Side-chain swaps in a minibinder against an archaeal Nmd3 protein

The starting design is a 70-residue helical minibinder that rests its first and third helices against its target, an Nmd3 N-terminal domain-containing protein from a Candidatus Aenigmatarchaeota archaeon. All structures and outcomes here are computed, with each effect judged at a modelled interface and none measured.

Target sequence: MRKKFCPKCGKATEKFYDNLCSECFLEKISFKDLIPDKISIKVCKYCGRVLWRNKYFNRVNDAVEEILSRLFKKDEIKEVFYEILDGKVSVKIWIRIDDLEKQEEKVSKLAIKSITCKFCFMKSTGYYQAILQVRASKDISSKILKEVEKQINILSKTDELAFISRIEELKNGFNIFIGSKKAALALVKILRRKFDGKIKISRKLGSIKKGKKLYRYTILLSMVNEWGRRSFNQVKKSLR

Starting binder: SNLTDEQMDLLEEIYLEIQAVWEDDDLSEAEVRRRAREILRRARAAFGGEHPGAYERIKRQAYDQLGISQ

The predicted pose of the binder on its target:
């Protein structure tokens, strides 16, 4: 029975992988070059959102995971582990080919640049999709403004355009410029439950982008009282 | 006064143009400056009159992102 030898290293072997022994075959296979030498991400100096290419993330870890997830385009890469420490990303990959396993690792430089993101830029330049026109007494108008500020802060966690870009003070109310029409319409639902009055919603075609129509909203809030509808159910009795 | 619909569309376009210049590794420093000047000229024309605050924000964005010193 003829002994079989690896043609590259001469080692005696009974099993061949692409005509090589296991060690020579694994030495030929590397995916280390798929691990980037440098990972560059951006962080907004105003809102803290992380940007990589055209995608936003809440944390640096989430962006690094997205970048490294591209390694799974190679079916041979079965697991990816990473650790972020001292401006570096240590990356380990586990590779499987047939019944063979290999671990490779590389340290990537982590470069973080401070920027102003698109949404903070738009806020600071006065962008808006909706105008909330508050018309009420000074006391009611101030309460509505506080509620709007509170709710916009909450909505901003899931809507990047949920910001107030401008407030105009009037003798009989406020004009509140809101970046997101979706957030503005959600505010109408909330304000209906807390304030009594009339609400008029109108819209105007503002522009067409990529075949989609973009509407600008004007929402008139003519408010009378904070609990007008509910106050009729509870009459306070004077005590003597 | 309010921004017009055209001005609001231009804000997003200007941001994206600045980002595109920044991401183009093939541009020389002179070409970056030339494109930044053109972006700022267009921004001044659109905003410099009634919206000088918006123009100043655009100018700051271009300086911060493109590395152009004042």
């Amino acid at each position: 029975m003829r002994k079989k030898f690896c043609p590259k290293c001469g080692k005696a072997t009974e099993k061949f992988y692409d005509n090589l022994c296991s060690e020579c075959f694994l030495e030929k296979i590397s995916f280390k070059d798929l691990i980037p030498d440098k990972i560059s991400i951006k962080v907004c100096k105003y809102c803290g959102r992380v940007l990589w290419r055209n995608k936003y993330f809440n944390r640096v870890n989430d962006a690094v995971e997205e970048i490294l997830s591209r390694l799974f385009k190679k079916d041979e890469i079965k697991e990816v582990f990473y650790e972020i420490l001292d401006g570096k990303v240590s990356v380990k990959i586990w590779i499987r080919i047939d019944d063979l396993e290999k671990q490779e690792e590389k340290v990537s430089k982590l470069a973080i640049k401070s920027i102003t993101c698109k949404f903070c830029f738009m806020k600071s330049t006065g962008y808006y999709q909706a105008i909330l026109q508050v018309r009420a007494s000074k006391d009611i108008s101030s309460k509505i403004l506080k509620e709007v500020e509170k709710q916009i802060n909450i909505l901003s966690k899931t809507d990047e355009l949920a910001f107030i870009s401008r407030i105009e003070e009037l003798k009989n109310g406020f004009n509140i410029f809101i970046g997101s029409k979706k957030a503005a319409l959600a505010l109408v639902k909330i304000l209906r439950r807390k304030f009594d009055g009339k609400i008029k919603i109108s819209r105007k075609l503002g522009s067409i982008k990529k075949g989609k129509k973009l509407y600008r909203y004007t929402i008139l809030l003519s408010m009378v009282n904070e609990w007008g509808r509910r106050s009729f159910n509870q009459v306070k009795k004077s005590l003597r | 006064s309010n921004l017009t619909d055209e001005q609001m569309d231009l804000l997003e376009e200007i941001y994206l143009e600045i980002q595109a210049v920044w991401e183009d590794d093939d541009l020389s420093e002179a070409e970056v400056r030339r494109r930044a000047r053109e972006i700022l000229r267009r921004a001044r024309a659109a905003f410099g009159g009634e919206h000088p605050g918006a123009y100043e924000r655009i100018k700051r964005q271009a300086y911060d992102q493109l590395g152009i010193s004042q």

The binder's first helix lays M8, L11 and Y15 along the target's stretch from T116 to Y128, flanked by acidic side chains that pair with target lysines and an arginine. Its third helix meets target F121, S124 and T125, and its N-terminal loop reaches target R166 and F177. Each step makes one or two swaps in the parent, the best design so far.

1. The predicted effect of R57W with Q61K on binding is strongly detrimental. In the parent's third helix, R57 lies against target S124 and T125, and Q61 against target F121. The variant cannot be placed with confidence, so no new contacts can be read. Added bulk or a positive charge near a lysine-rich surface could be responsible.

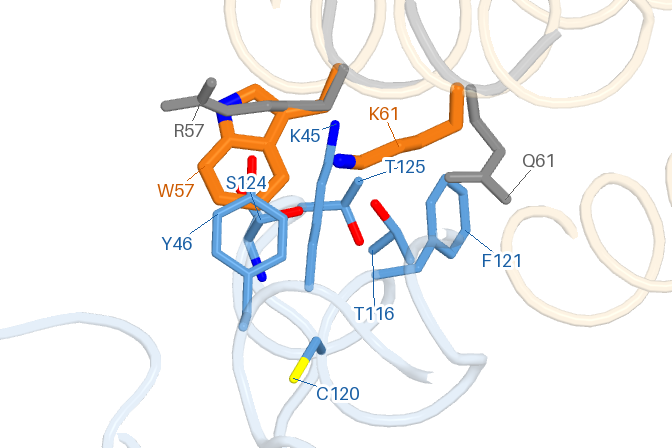
R57W and Q61K laid onto the parent's pose near target F121, S124 and T125, with old side chains gray, new ones orange and target residues blue. Only one of the repeated predictions is pictured each time, with dashes for its possible hydrogen bonds; the text follows the consensus of the predictions, so the two can differ.

2. The L3K, Y15I variant's modelled grip is far looser than before. In the binder's opening loop, lysine gives up leucine's contact with target G126. In the first helix, isoleucine still touches target K118 and F121 but cannot make tyrosine's hydrogen bonds to the backbone of target T116 and K118. The pose shifts, and either swap may contribute.

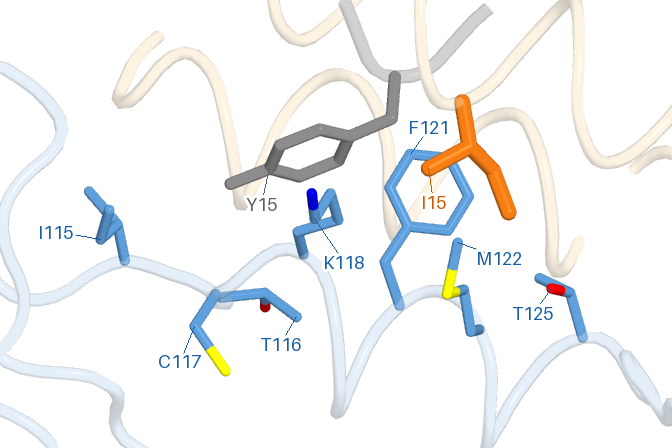
Y15I beside target T116, K118, F121 and M122.

3. For the N2E, Q61E variant, the predicted affinity declines. Binder N2 donates or accepts a hydrogen bond at target R166; glutamate loses that bond and brings a negative charge close to target E168. Binder E61 keeps the contact with target F121. Repulsion is a plausible cause, though the swaps are not separated.

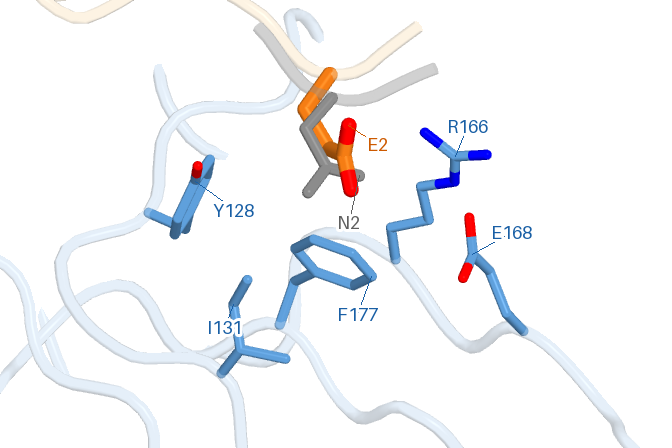
N2E among target Y128, R166, E168 and F177.

4. If N2M and E23M are made, the binder is expected to bind much worse. Binder M2 stays against target F177 but loses the hydrogen bond to target R166. In the first helix, M23 trades a salt bridge with target K42 for contact with target R53 and N54. Two polar links thus give way to hydrophobic side chains that apparently fail to compensate.

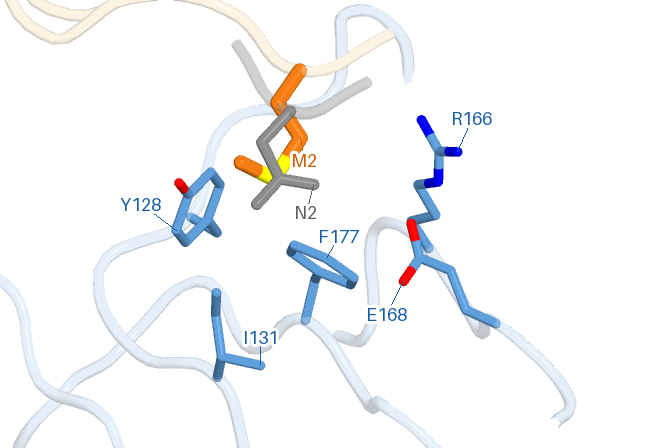
N2M near target R166 and F177.

5. The computed effect of M8F is detrimental. Both side chains touch target Y127 and Y128, but phenylalanine leaves target R216 for T125 and G126. Binder N2, L3 and Q61 each lose a contact too, which suggests that the rigid ring disturbs the surrounding fit.

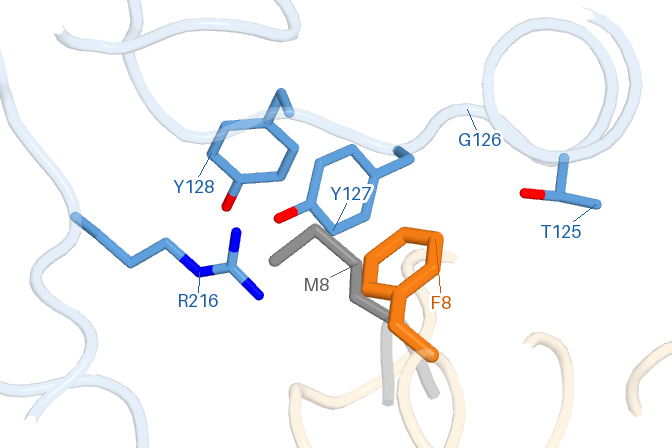
M8F beside target G126, Y127, Y128 and R216.

6. The L3E, L11M variant's predicted grip is much looser. The parent's two leucines lie against target G126 and T125 respectively. One becomes charged and the other longer and more flexible, but the variant's placement is too uncertain to show which matters.

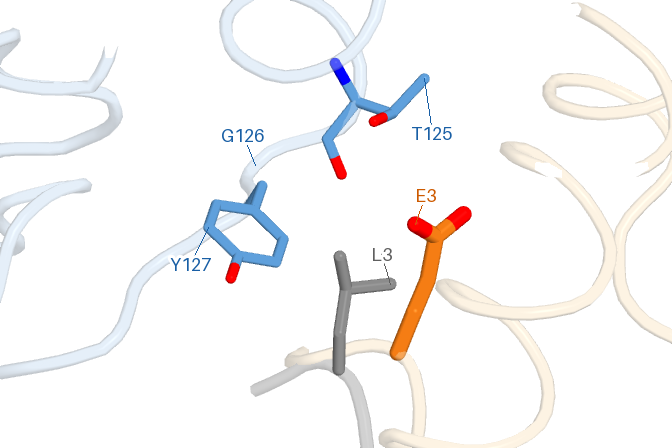
L3E near target T125, G126 and Y127.

7. For the D9A variant, the predicted affinity holds steady. Binder D9, in the first helix, forms a hydrogen bond with target S207 and a salt bridge with target K209, while alanine makes no lasting contact. These links appear dispensable, perhaps because water competes for such polar groups. The parent is kept.

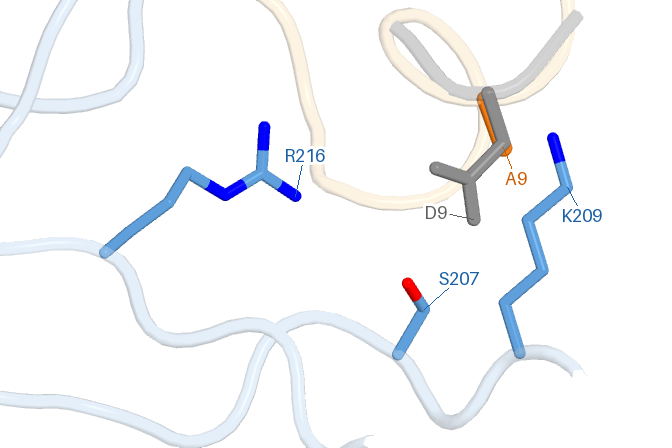
D9A near target S207, K209 and R216.

8. If A54F and R57Q are made, the binder is predicted to bind far worse. In the third helix, F54 touches target T125 as alanine did, while Q57 exchanges arginine's packing for a hydrogen bond to the backbone of target S124. The pose shifts and the binder's opening loop loses contacts. The ring may be too large for alanine's place, though glutamine could share the blame.

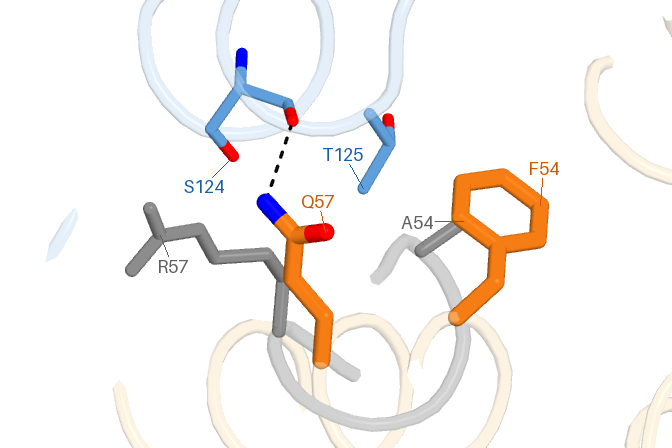
A54F and R57Q beside target S124 and T125.

9. The predicted effect of L11K is severely detrimental. Binder L11 sits against target T125, and with lysine there no reliable pose emerges. This lone swap suggests that the site needs a nonpolar side chain, since burying a charge means stripping away its water.

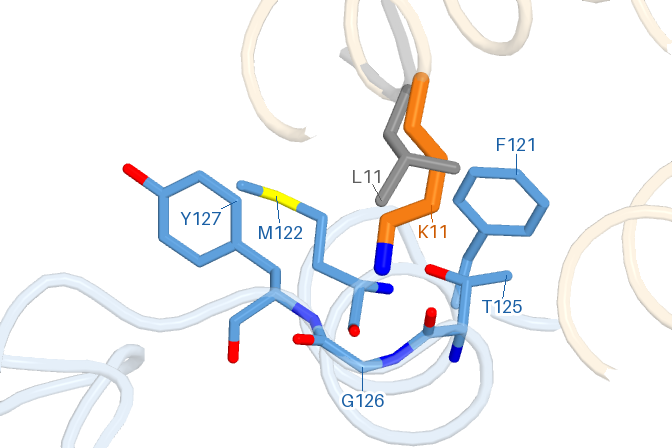
L11K laid onto the parent's pose near target F121, M122, T125 and Y127.

10. The M8L variant's modelled grip is tighter than before. Leucine keeps methionine's partners, target Y127, Y128 and R216. Elsewhere, binder D5 gains a salt bridge with target K204, binder Q65 bonds to the backbone of target T116, and binder I58 replaces R57 against target T125. Leucine, less flexible than methionine and smaller than phenylalanine, probably fits this spot more snugly. The variant becomes the parent.

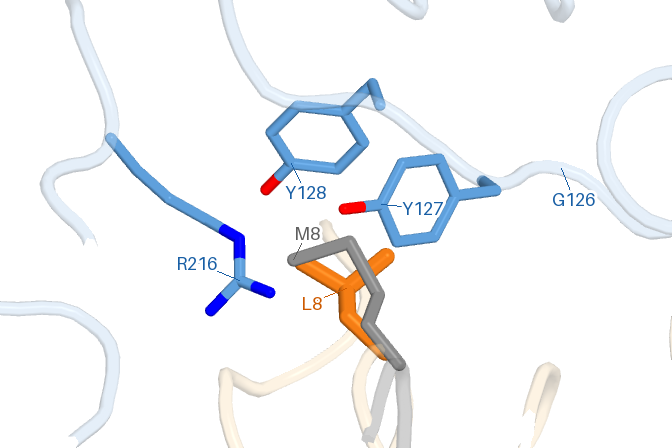
M8L against target Y127, Y128 and R216.

11. For the W22Q, Q61F variant, the predicted affinity improves. Binder W22 rests on target K42 and I115, which glutamine only grazes. Binder F61 gives up glutamine's hydrogen bond to target T116 but stays against T116 and F121. An aromatic ring should suit that neighboring phenylalanine, although neither swap can be credited alone. Both join M8L in the new parent.

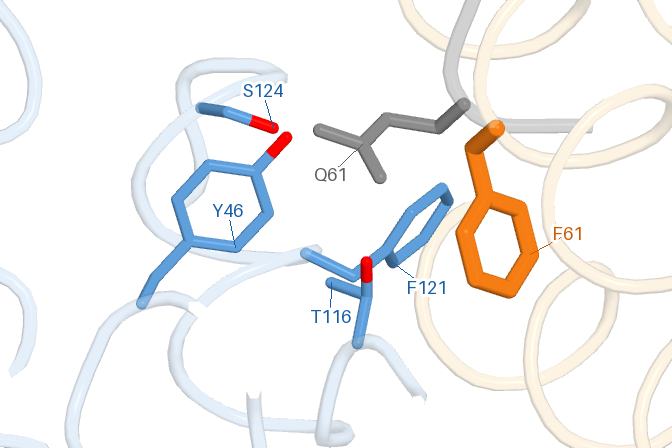
Q61F beside target Y46, T116 and F121.

12. If Y15L is made, the binder is expected to bind much worse. Like the earlier isoleucine, leucine touches target K118, F121 and M122, loses the hydrogen bonds to the target backbone, and comes with a shifted pose. Hydrophobic contact alone seems unable to replace tyrosine's ring and hydroxyl.

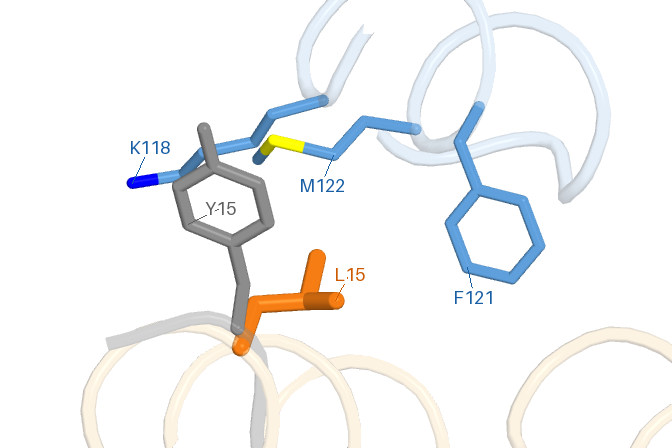
Y15L near target K118, F121 and M122, with the parent laid onto the new pose.

13. The computed effect of R57H with Q65M is neutral. Histidine settles against target S124, which the parent's arginine only brushes. Binder M65 keeps the contact with target I115 but loses the bond to the backbone of target T116. Either these changes matter little or they cancel, and the parent stays.

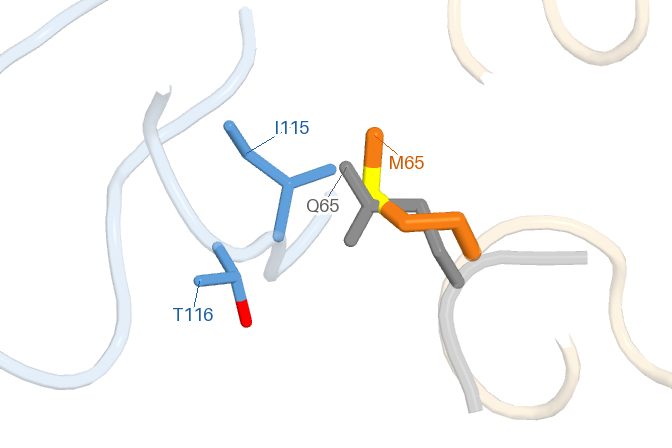
Q65M beside target I115 and T116.

14. The D5V, D64N variant's predicted grip is no tighter or looser than before. Binder V5 still touches target G206 but forfeits the salt bridges with target K204 and R216, and binder N64 loses the one with target K45. As with D9A, these charge pairs seem to add little. Neither swap is carried forward.

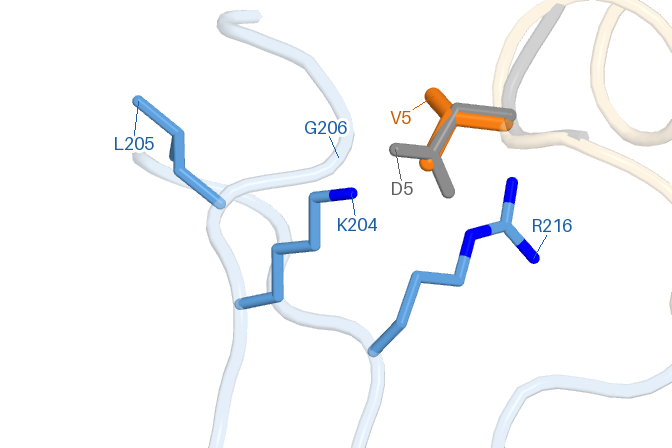
D5V near target K204, G206 and R216.

15. For the L11T, Q65N variant, the predicted affinity declines sharply. The smaller, more polar threonine scarcely reaches target T125 and Y127, which leucine covers. Asparagine, shorter than glutamine, loses hold of target I115 and T116. Trouble at binder position 11 would agree with L11K, but the second swap may also count.

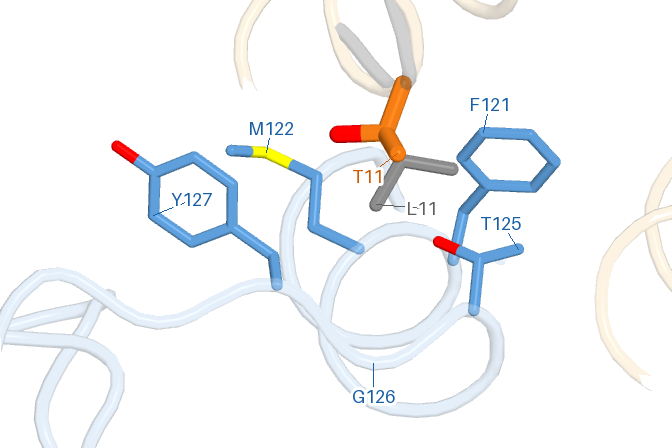
L11T among target F121, M122, T125 and Y127.

16. If Y15R is made, the binder is predicted to bind far worse. Arginine touches target M122, loses tyrosine's backbone hydrogen bonds and brings a positive charge near target K118. The pose shifts again. Repulsion may add to the cost, but the loss of tyrosine's anchoring is common to every replacement here.

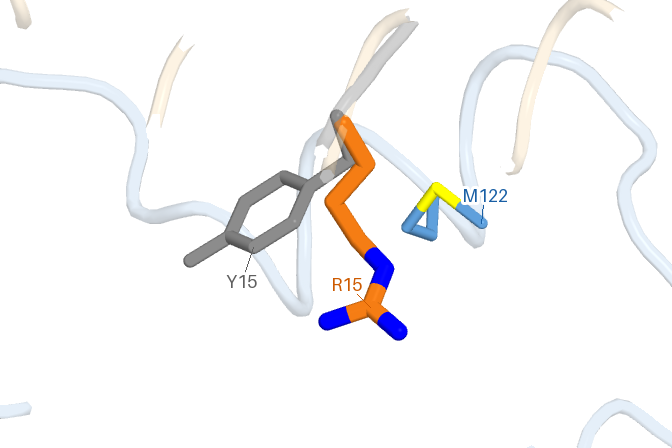
Y15R near target M122, with the parent laid onto the new pose.

17. The predicted effect of S1N is neutral. At the binder's N-terminus, serine and asparagine both merely skim target R166, so little is at stake. The parent is retained.

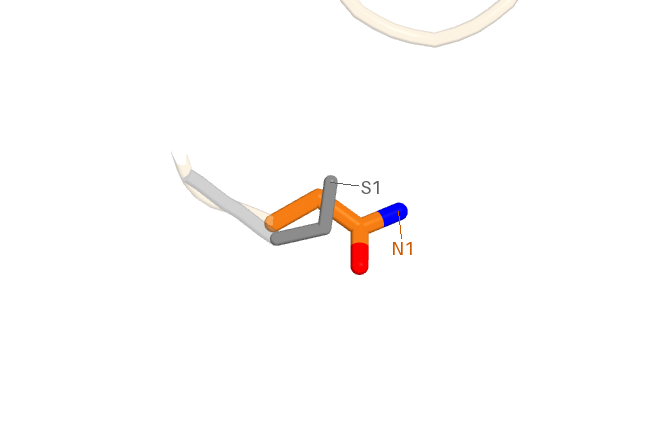
S1N, with no target residue close enough to be drawn.

18. The N2T variant's modelled grip is essentially unchanged. Threonine touches target Y128 where asparagine touched target F177, and the backbone of binder S1 gains a hydrogen bond to target R166. The loop appears to accommodate either small polar residue, and the parent stands.

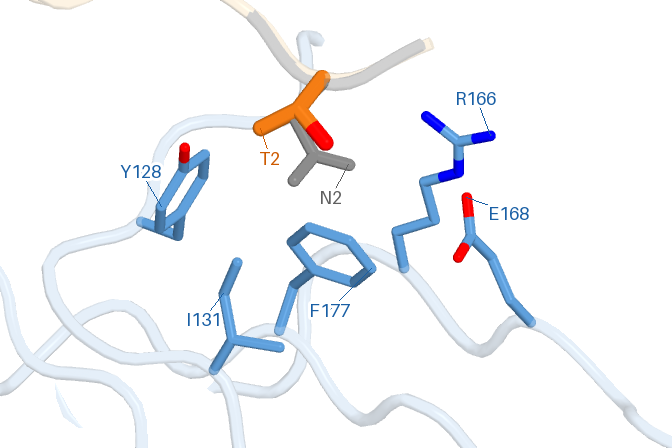
N2T near target Y128, R166 and F177.

The best design overall carries M8L, W22Q and Q61F. It is predicted to bind better than the starting design, and its interface is modelled with confidence.

Final binder: SNLTDEQLDLLEEIYLEIQAVQEDDDLSEAEVRRRAREILRRARAAFGGEHPGAYERIKRFAYDQLGISQ

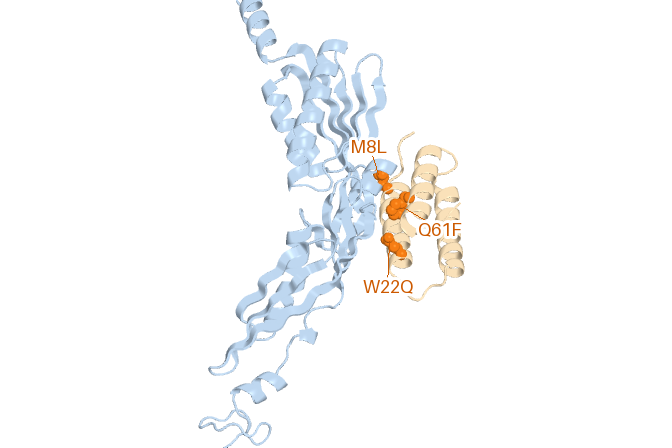
The final complex, with the target pale blue, the binder pale orange and the side chains that differ from the start as orange spheres.

Against this target, the predictions favor an interface carried by binder positions 8, 11 and 15. Position 15 wants tyrosine, which lies against target F121 and bonds to the backbone of target T116 and K118. Position 11 does best with leucine against target T125 and Y127, and position 8 with leucine against target Y127, Y128 and R216. Phenylalanine at binder position 61 is favored together with glutamine at 22. The binder's salt bridges from D5, D9 and D64 look negotiable, as does the choice of small polar residue at its N-terminus. The predictions argue against replacing binder Y15, charging position 11 or putting phenylalanine at 8. Less certainly, since the evidence comes from paired swaps, they discourage an acid near target E168, bulk at binder position 54, a charge at binder position 3 and removal of binder E23's salt bridge with target K42.